The target is an acyl-CoA thioesterase from Myxococcales.

Target sequence: MSTEHPFHIEIPVAWGDMDAFGHVNNTIYLRWFESARIAFFGAVQIPHRDVAQTEAPILARTSCTFELPLTYPDTVRVQCTIGRVGTKSFTMLYEVHSERHGRRAAQGDGVIVWYDYASACTMPLPEPLRQRLAEHEVE

Starting antibody Fv, with heavy (HC) and light (LC) chains each numbered sequentially: VH: EVQLVESGGGLVQPGGSLRLSCAASGFTIIGRNINWVRQAPGKGLEWVGFIISGDNGDTTEYSTSVKGRFTISRDNSKNTLYLQMNSLRAEDTAVYYCARRYFTTGLHFWGQGTLVTVSS VL: DIQMTQSPSSLSASVGDRVTITCRASSSISYIHWYQQKPGKAPKLLIYDTSKLQSGVPSRFSGSGSGTDYTLTISSLQPEDFATYYCQQDYGEPLTFGQGTKLEIK

Predicted complex (target, then binder):
Amino acid sequence: MSTEHPFHIEIPVAWGDMDAFGHVNNTIYLRWFESARIAFFGAVQIPHRDVAQTEAPILARTSCTFELPLTYPDTVRVQCTIGRVGTKSFTMLYEVHSERHGRRAAQGDGVIVWYDYASACTMPLPEPLRQRLAEHEVE
Amino acid sequence: EVQLVESGGGLVQPGGSLRLSCAASGFTIIGRNINWVRQAPGKGLEWVGFIISGDNGDTTEYSTSVKGRFTISRDNSKNTLYLQMNSLRAEDTAVYYCARRYFTTGLHFWGQGTLVTVSS
Amino acid sequence: DIQMTQSPSSLSASVGDRVTITCRASSSISYIHWYQQKPGKAPKLLIYDTSKLQSGVPSRFSGSGSGTDYTLTISSLQPEDFATYYCQQDYGEPLTFGQGTKLEIK
Repeated sequence: MSTEHPFHIEIPVAWGDMDAFGHVNNTIYLRWFESARIAFFGAVQIPHRDVAQTEAPILARTSCTFELPLTYPDTVRVQCTIGRVGTKSFTMLYEVHSERHGRRAAQGDGVIVWYDYASACTMPLPEPLRQRLAEHEVE
Repeated sequence: EVQLVESGGGLVQPGGSLRLSCAASGFTIIGRNINWVRQAPGKGLEWVGFIISGDNGDTTEYSTSVKGRFTISRDNSKNTLYLQMNSLRAEDTAVYYCARRYFTTGLHFWGQGTLVTVSS
Repeated sequence: DIQMTQSPSSLSASVGDRVTITCRASSSISYIHWYQQKPGKAPKLLIYDTSKLQSGVPSRFSGSGSGTDYTLTISSLQPEDFATYYCQQDYGEPLTFGQGTKLEIK
């Protein structure tokens, strides 16, 4: 399966995303990752947590490397792909691309663990989910 | 589908002015990087300038060959960009394209161009 | 400004030939884009980010390079490939094009 057209969302940079130094605050990038992650969960049909569905993902770790400061106005494309897929977890890989600059402005990752909120323990990834994740793997 | 349509080209005397339009469809111009690129007859491509706009406020840049004479603006309600060209010179004679830079893929979408002829 | 110098400025080639066009940047950059333009038409994006083919571009086109030196290669020239080719950088501001390479049938 090709990743030549990775899953992504587009997010307008808000004027208020900038901090007193005149650039998008570094914490906003993590919110952008979250927005892309939630949209990706929809695309791979991760069900909403409810009474009948107590298993859901949980974020165990995330990181961001900042490469180019961004300013308003701009639009970012936040793309995500799947890296390593383990028994109970998978890694999401993020890139932030700037419309203003035509370049990648940030990259990062997140480790997602399959979790049963009712029993408070980790669980193996469901096989249908593993198959859908494979469509988005880079390696 | 994404389309860009230039209009407003024509014949103008040296020292004159002309306003070009770039009407966009299939996307909203807010937050997008839209460029003007020109091509003199028989010559290569020359970047003219770009605009990226928000609800309020724009960022624009211009090539040194046109800075101070050309102004890029927009009307978000019409989803249209404008190139105001003042103090026109013979060397400004060209086909003028608007083109959208799409994130990291370069100038991905182009209009078909509009011809500006500056001659006495 | 980062100036882009293409070579050759023109060349003649036969169908089936392997063709290489080079583009040199006046200072080090991390990537370029390539465009194809046929007479009377707008330019068309061919290759972006040095080596990535735009959708619908045949696999006989390829791009490579780094730093100041970049190349576009057509592995087996077809009749529809006779056109003018431009490299372009937007790594640094302002955006600049090479002067073009006209590819003709001979």

Every structure here is a computed model, and every outcome is a prediction from such models, not a measurement.

What happens with HC D to Y at position 55 and F to N at position 103? In CDR-H2, D55 hydrogen-bonds through backbone to target Y72. In CDR-H3, F103 lies against target E10, T75 to R77 and H97 to E99. The result is a large predicted loss against the baseline, here the starting design. No reliable pose emerges. Asparagine probably cannot fill the ring's space, though either mutation could be responsible.

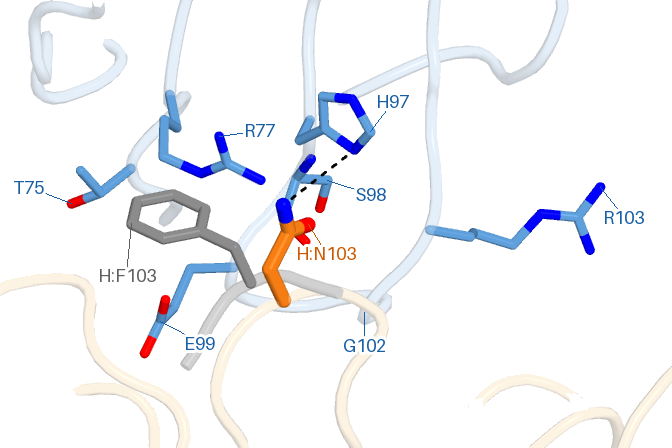
HC F to N at position 103 near target T75, R77, H97 and E99, with the old side chain gray, the new one orange and target residues blue. Throughout, dashed lines are the polar contacts of just the one model drawn; the text follows the consensus of the predictions, so the two can differ.

How does a candidate fare with HC G to Y at position 54, HC R to K at position 101 and LC Y to L at position 48? HC G54 grazes target Y72 and P73, HC R101 hydrogen-bonds to the target's R100 backbone, and framework LC Y48 brushes target E4. The predicted loss is large. Without a dependable pose the cause is unclear, although tyrosine may crowd the glycine's place.

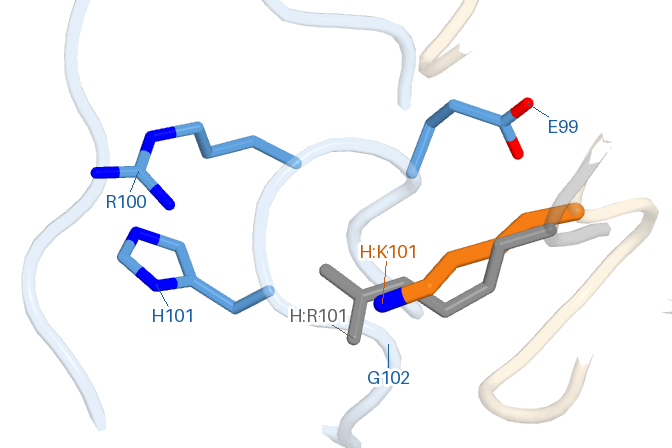
HC R to K at position 101, overlaid on the baseline pose, beside target E99 to G102.

What about HC T to I at position 59, Y to R at position 102 and F to W at position 103? T59 skims target P73 and R100, Y102 hydrogen-bonds to target E10, and F103 covers the target's strands. Again there is a large predicted loss. The complex cannot be modelled with confidence. Tryptophan may be too big, or arginine unsuitable despite the nearby acid.

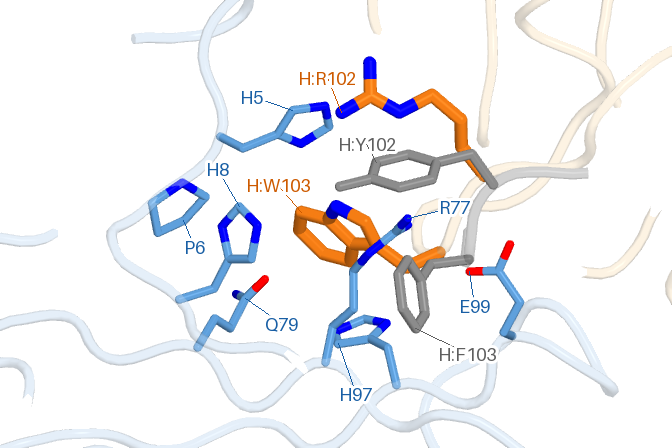
HC Y to R at position 102 and F to W at position 103, near target H8, R77, H97 and E99.

What follows from HC F to W at position 50, S to D at position 53 and T to A at position 104? F50 rests on target R100, S53 grazes target P73, and T104 meets target H97 and R103. This candidate shows a large predicted loss. A104 keeps those contacts, but W50 hardly reaches target R100, and HC N33 and F103 each lose hydrogen bonding to target E99. The larger ring may unsettle the fit around this loop.

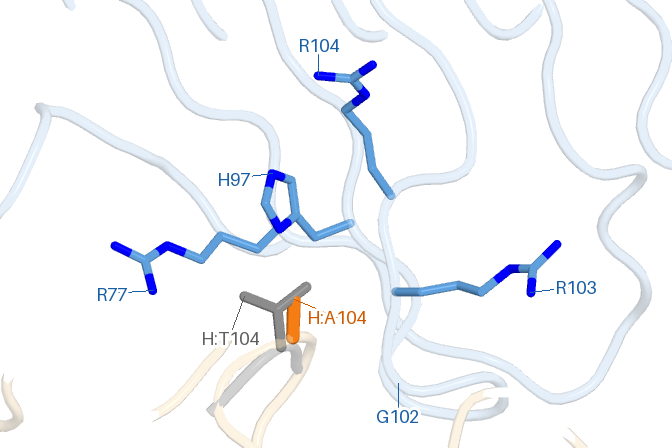
HC T to A at position 104, with target R77, H97 and R103.

Suppose the HC takes G to A at position 31, R to M at position 32 and G to W at position 57: what then? In CDR-H1, G31 bonds through backbone to target T75 and R32 pairs with target E10, while G57 brushes target P73. A large predicted loss follows, with no trustworthy pose. Methionine cannot form the salt bridge, which is one plausible cause.

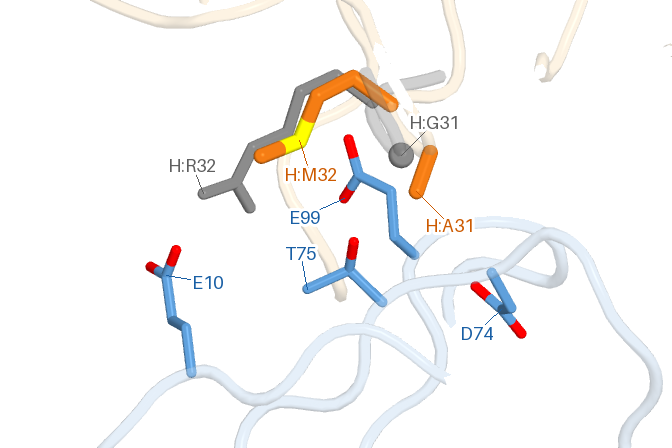
HC G to A at position 31 and R to M at position 32, near target E10, T75 and E99.

What comes of HC G to I at position 57 with LC D to N at position 90? The glycine only skims target P73, and the CDR-L3 aspartate only skims target H101. The pair gives a predicted gain and becomes the baseline. HC I57 settles against target Y72, and LC N90 hydrogen-bonds to the backbone of target H101 and G102, although HC N56 loses its bond to target Y72. Both could help, since isoleucine adds nonpolar surface and asparagine can donate hydrogen bonds.

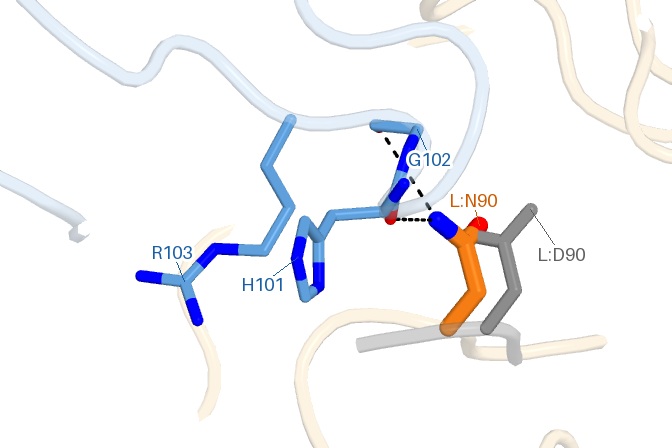
LC D to N at position 90, beside target H101, G102 and R103.

How do HC S to Y at position 53 and F to T at position 103 compare? S53 sits at the edge of target P73, while F103 spans the strands. They bring a large predicted loss. Y53 adds little, and T103 makes only a backbone hydrogen bond to target R77. HC Y102 and T104 also lose their contacts, suggesting that the phenyl ring seats the whole loop.

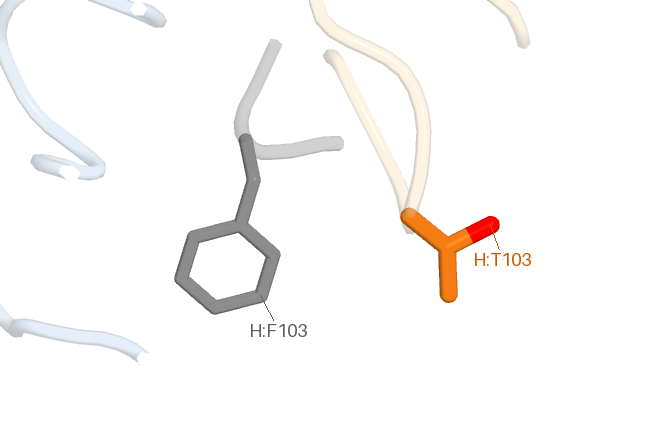
HC F to T at position 103, with the baseline overlaid on the new pose and no target residue near enough to draw.

What is the effect of HC G to F at position 31, HC T to E at position 105 and LC S to D at position 30? Only G31 has a steady contact, its backbone bond to target T75. The outcome is a predicted gain, and all three mutations join the baseline. HC F31 keeps that bond and lies against target P12, Y72 and P73, a natural setting for a ring. HC E105 bonds to target H5 and forms a salt bridge with target R77. LC D30 makes no lasting contact, so the HC mutations are the likelier contributors.

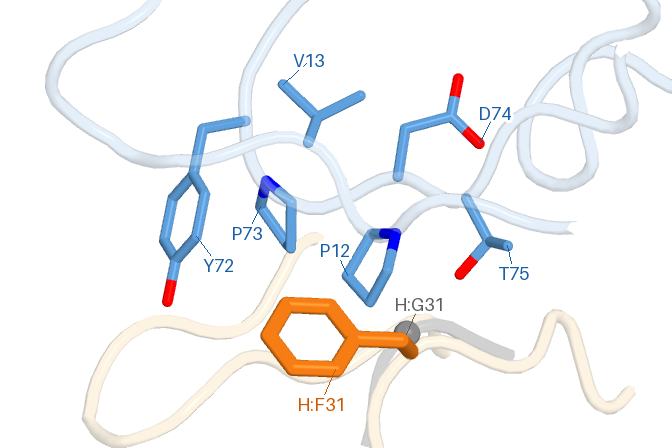
HC G to F at position 31, with target P12, Y72, P73 and T75.

Where do HC R to D at position 101, LC Y to I at position 91 and LC E to D at position 93 lead? HC R101 bonds to the backbone of target R100 and H101, LC Y91 leans on target R103, and LC E93 grazes target H101. They lead to a large predicted loss. HC D101 loses the bonds, LC I91 keeps only a backbone bond, and LC D93 falls out of reach. An acid facing backbone carbonyls near target E99 may be repelled.

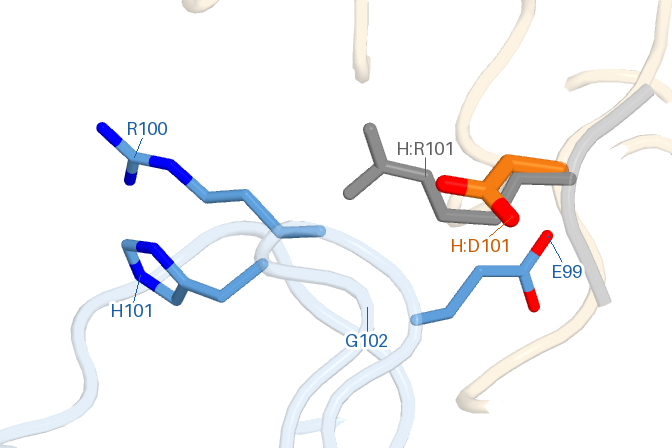
HC R to D at position 101, beside target E99 to G102.

What do HC I to R at position 30 and N to S at position 33 do? I30 has no steady partner, while N33 touches and hydrogen-bonds to target E99 and R100. The prediction is essentially unchanged, and the baseline stays. R30 finds no partner either. S33 retains packing and a backbone bond with target E99, which apparently suffices.

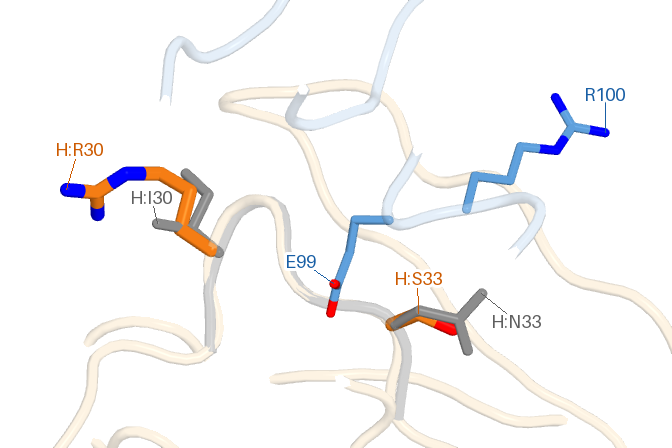
HC I to R at position 30 and N to S at position 33, with target E99 and R100.

What if HC F to L at position 31 accompanies LC Y to Q at position 91? The phenylalanine covers target P12, Y72 and P73, and the tyrosine lies along target R103. Neither a gain nor a loss is predicted, so the baseline stands. HC L31 contacts target P12, P73 and D74, while LC Q91 holds just the backbone bond to target R103. Neither ring seems essential.

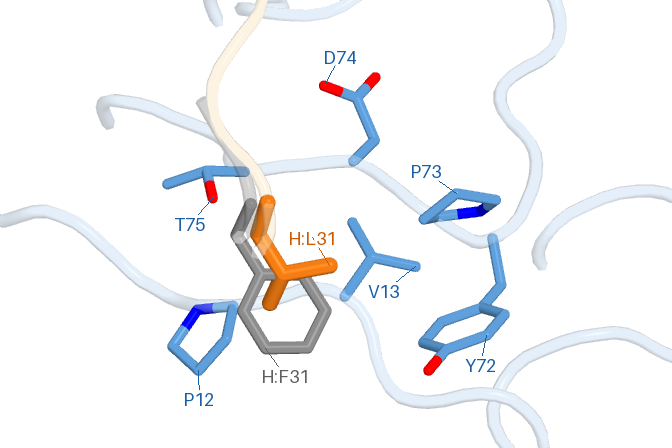
HC F to L at position 31, among target P12, Y72, P73 and D74.

How does the model respond to HC R to L at position 101 and LC Y to N at position 48? The arginine bonds to the target's loop backbone and rests on target G102, and the tyrosine brushes target E4 and H5. Predicted binding is about level, and neither mutation is kept. HC L101 still rests on target G102, LC N48 has no steady contact, and HC R32 gains a salt bridge to target E99. Packing may therefore matter more than positive charge at HC position 101.

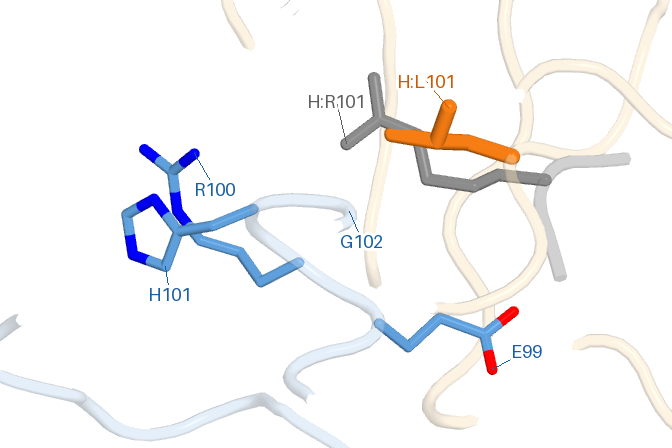
HC R to L at position 101, beside target E99 to G102.

What results from HC N to L at position 33, F to W at position 50 and T to W at position 104? N33 bonds to target E99 and R100, F50 meets target R100, and T104 now hydrogen-bonds to target R77. The candidate shows a predicted loss. All three still pack, but L33 gives up bonds to the target's backbone and W104 loses the bond to target R77. Added bulk seems a poor exchange for these polar contacts.

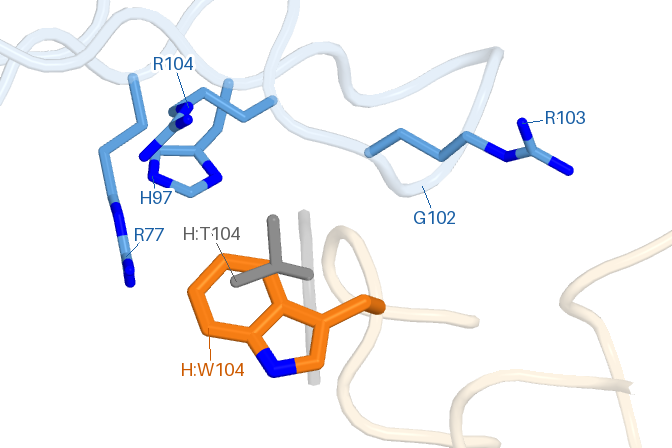
HC T to W at position 104, near target R77, H97 and G102.

How about HC N to S at position 33, HC T to Q at position 59 and LC I to M at position 32? HC N33 engages target E99 and R100, HC T59 skims target Y72, P73 and R100, and LC I32 has no steady contact. This set earns a predicted gain and becomes the baseline. HC S33 holds target E99, HC Q59 lies against target P73 and R100, and framework HC E61 gains a salt bridge to target R100. Serine made no difference in its earlier pairing and LC M32 stays off the target, so glutamine's longer reach is the likeliest explanation.

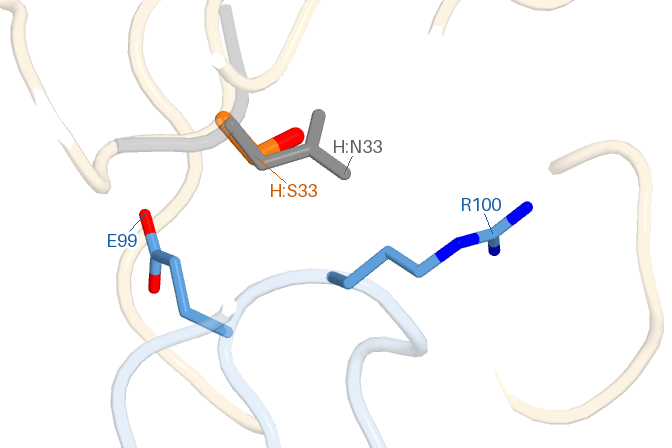
HC N to S at position 33, with target E99 and R100.

What happens with HC T to Y at position 104, LC N to E at position 90 and LC E to D at position 93? HC T104 bonds to target R77, LC N90 bonds to the target's G102 backbone, and LC E93 now engages target R100 and H101. The predicted loss is large. HC Y104 bonds to target Q79 instead, LC E90 only grazes target H101, and LC D93 loses contact. Glutamate probably cannot replace the amide donor, and aspartate looks too short.

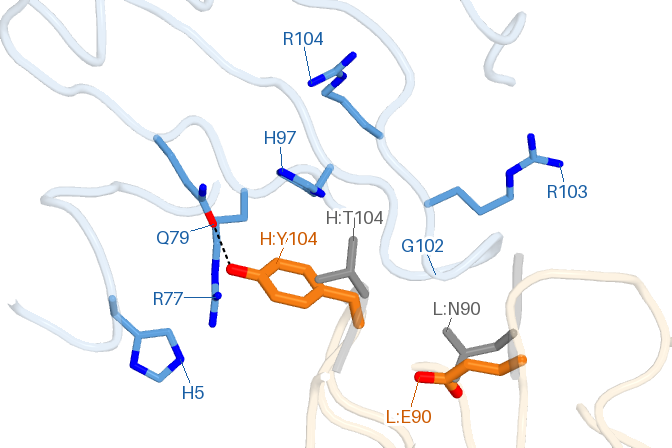
HC T to Y at position 104 and LC N to E at position 90, near target R77, Q79, H97 and G102.

What do HC R to Y at position 32, HC R to Y at position 101 and LC D to Q at position 30 bring? HC R32 pairs with target E10, HC R101 bonds to the backbone of target E99 and R100, and LC D30 brushes target G102 and R103. They bring a large predicted loss. The antibody adopts a different pose, with HC Y101 against target W15 and HC Y32 near target A20. Removing both arginines may leave the original site too weakly held.

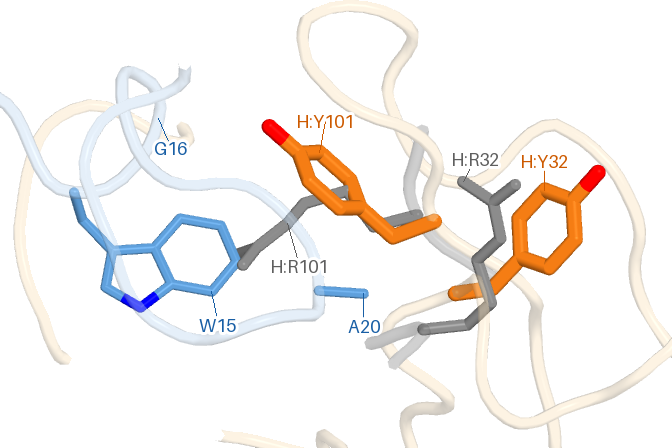
HC R to Y at positions 32 and 101, with the baseline overlaid on the new pose, near target W15, G16 and A20.

How do HC S to M at position 33, HC S to L at position 53 and LC D to E at position 30 fare? HC S33 holds target E99, HC S53 grazes target P73, and LC D30 skims target G102 and R103. A predicted loss results. HC M33 reaches target R100, but HC L53 adds little, LC E30 has no steady contact, and HC F31 slips off target Y72 and P73. The larger side chains may displace their neighbours.

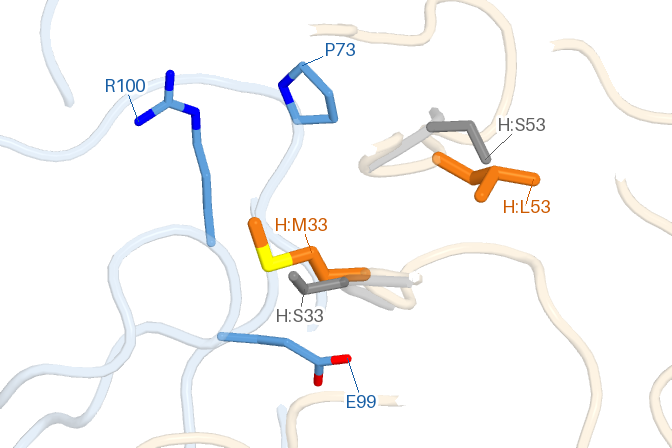
HC S to M at position 33 and S to L at position 53, near target P73, E99 and R100.

The best design overall is the baseline that acquired HC S33, HC Q59 and LC M32, while carrying HC F31, I57 and E105 and LC D30 and N90. It shows a large predicted gain over the start, with a confidently modelled interface.

Its sequence: VH: EVQLVESGGGLVQPGGSLRLSCAASGFTIIFRSINWVRQAPGKGLEWVGFIISGDNIDQTEYSTSVKGRFTISRDNSKNTLYLQMNSLRAEDTAVYYCARRYFTEGLHFWGQGTLVTVSS VL: DIQMTQSPSSLSASVGDRVTITCRASSSIDYMHWYQQKPGKAPKLLIYDTSKLQSGVPSRFSGSGSGTDYTLTISSLQPEDFATYYCQQNYGEPLTFGQGTKLEIK

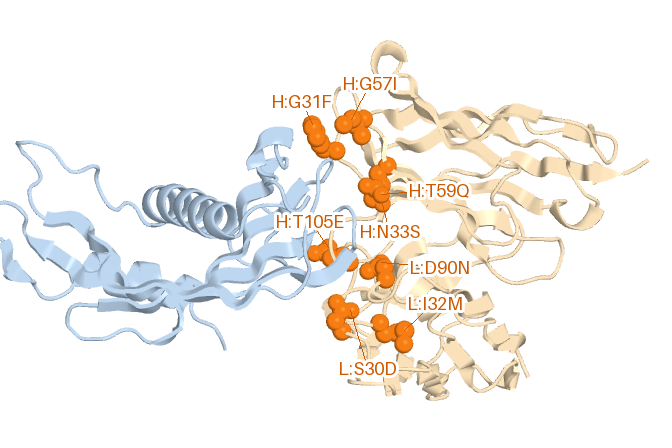
The whole final complex, with the target pale blue, the binder pale orange and side chains that differ from the start as orange spheres.

The predictions favor phenylalanine at HC position 103, lying across the target's strands, with nonpolar side chains at HC positions 31, 52 and 57 covering the patch around target P12, Y72 and P73. Around these they favor matched polar partners: HC R32 and Y102 for target E10, HC T104 and E105 for target R77, and LC N90 for the target's G102 backbone. Target R100 suits packing from HC F50 and Q59, together with the acids HC E61 and LC E93. HC position 33 does best small and polar, while HC position 101 accepts arginine or leucine.

The models disfavor candidates that replace HC F103, R32 or T104, add bulk at HC positions 33, 50 or 53, put an acid at HC position 101 or LC position 90, or shorten LC E93. Because every mutation came with others, these preferences remain inferences about individual positions.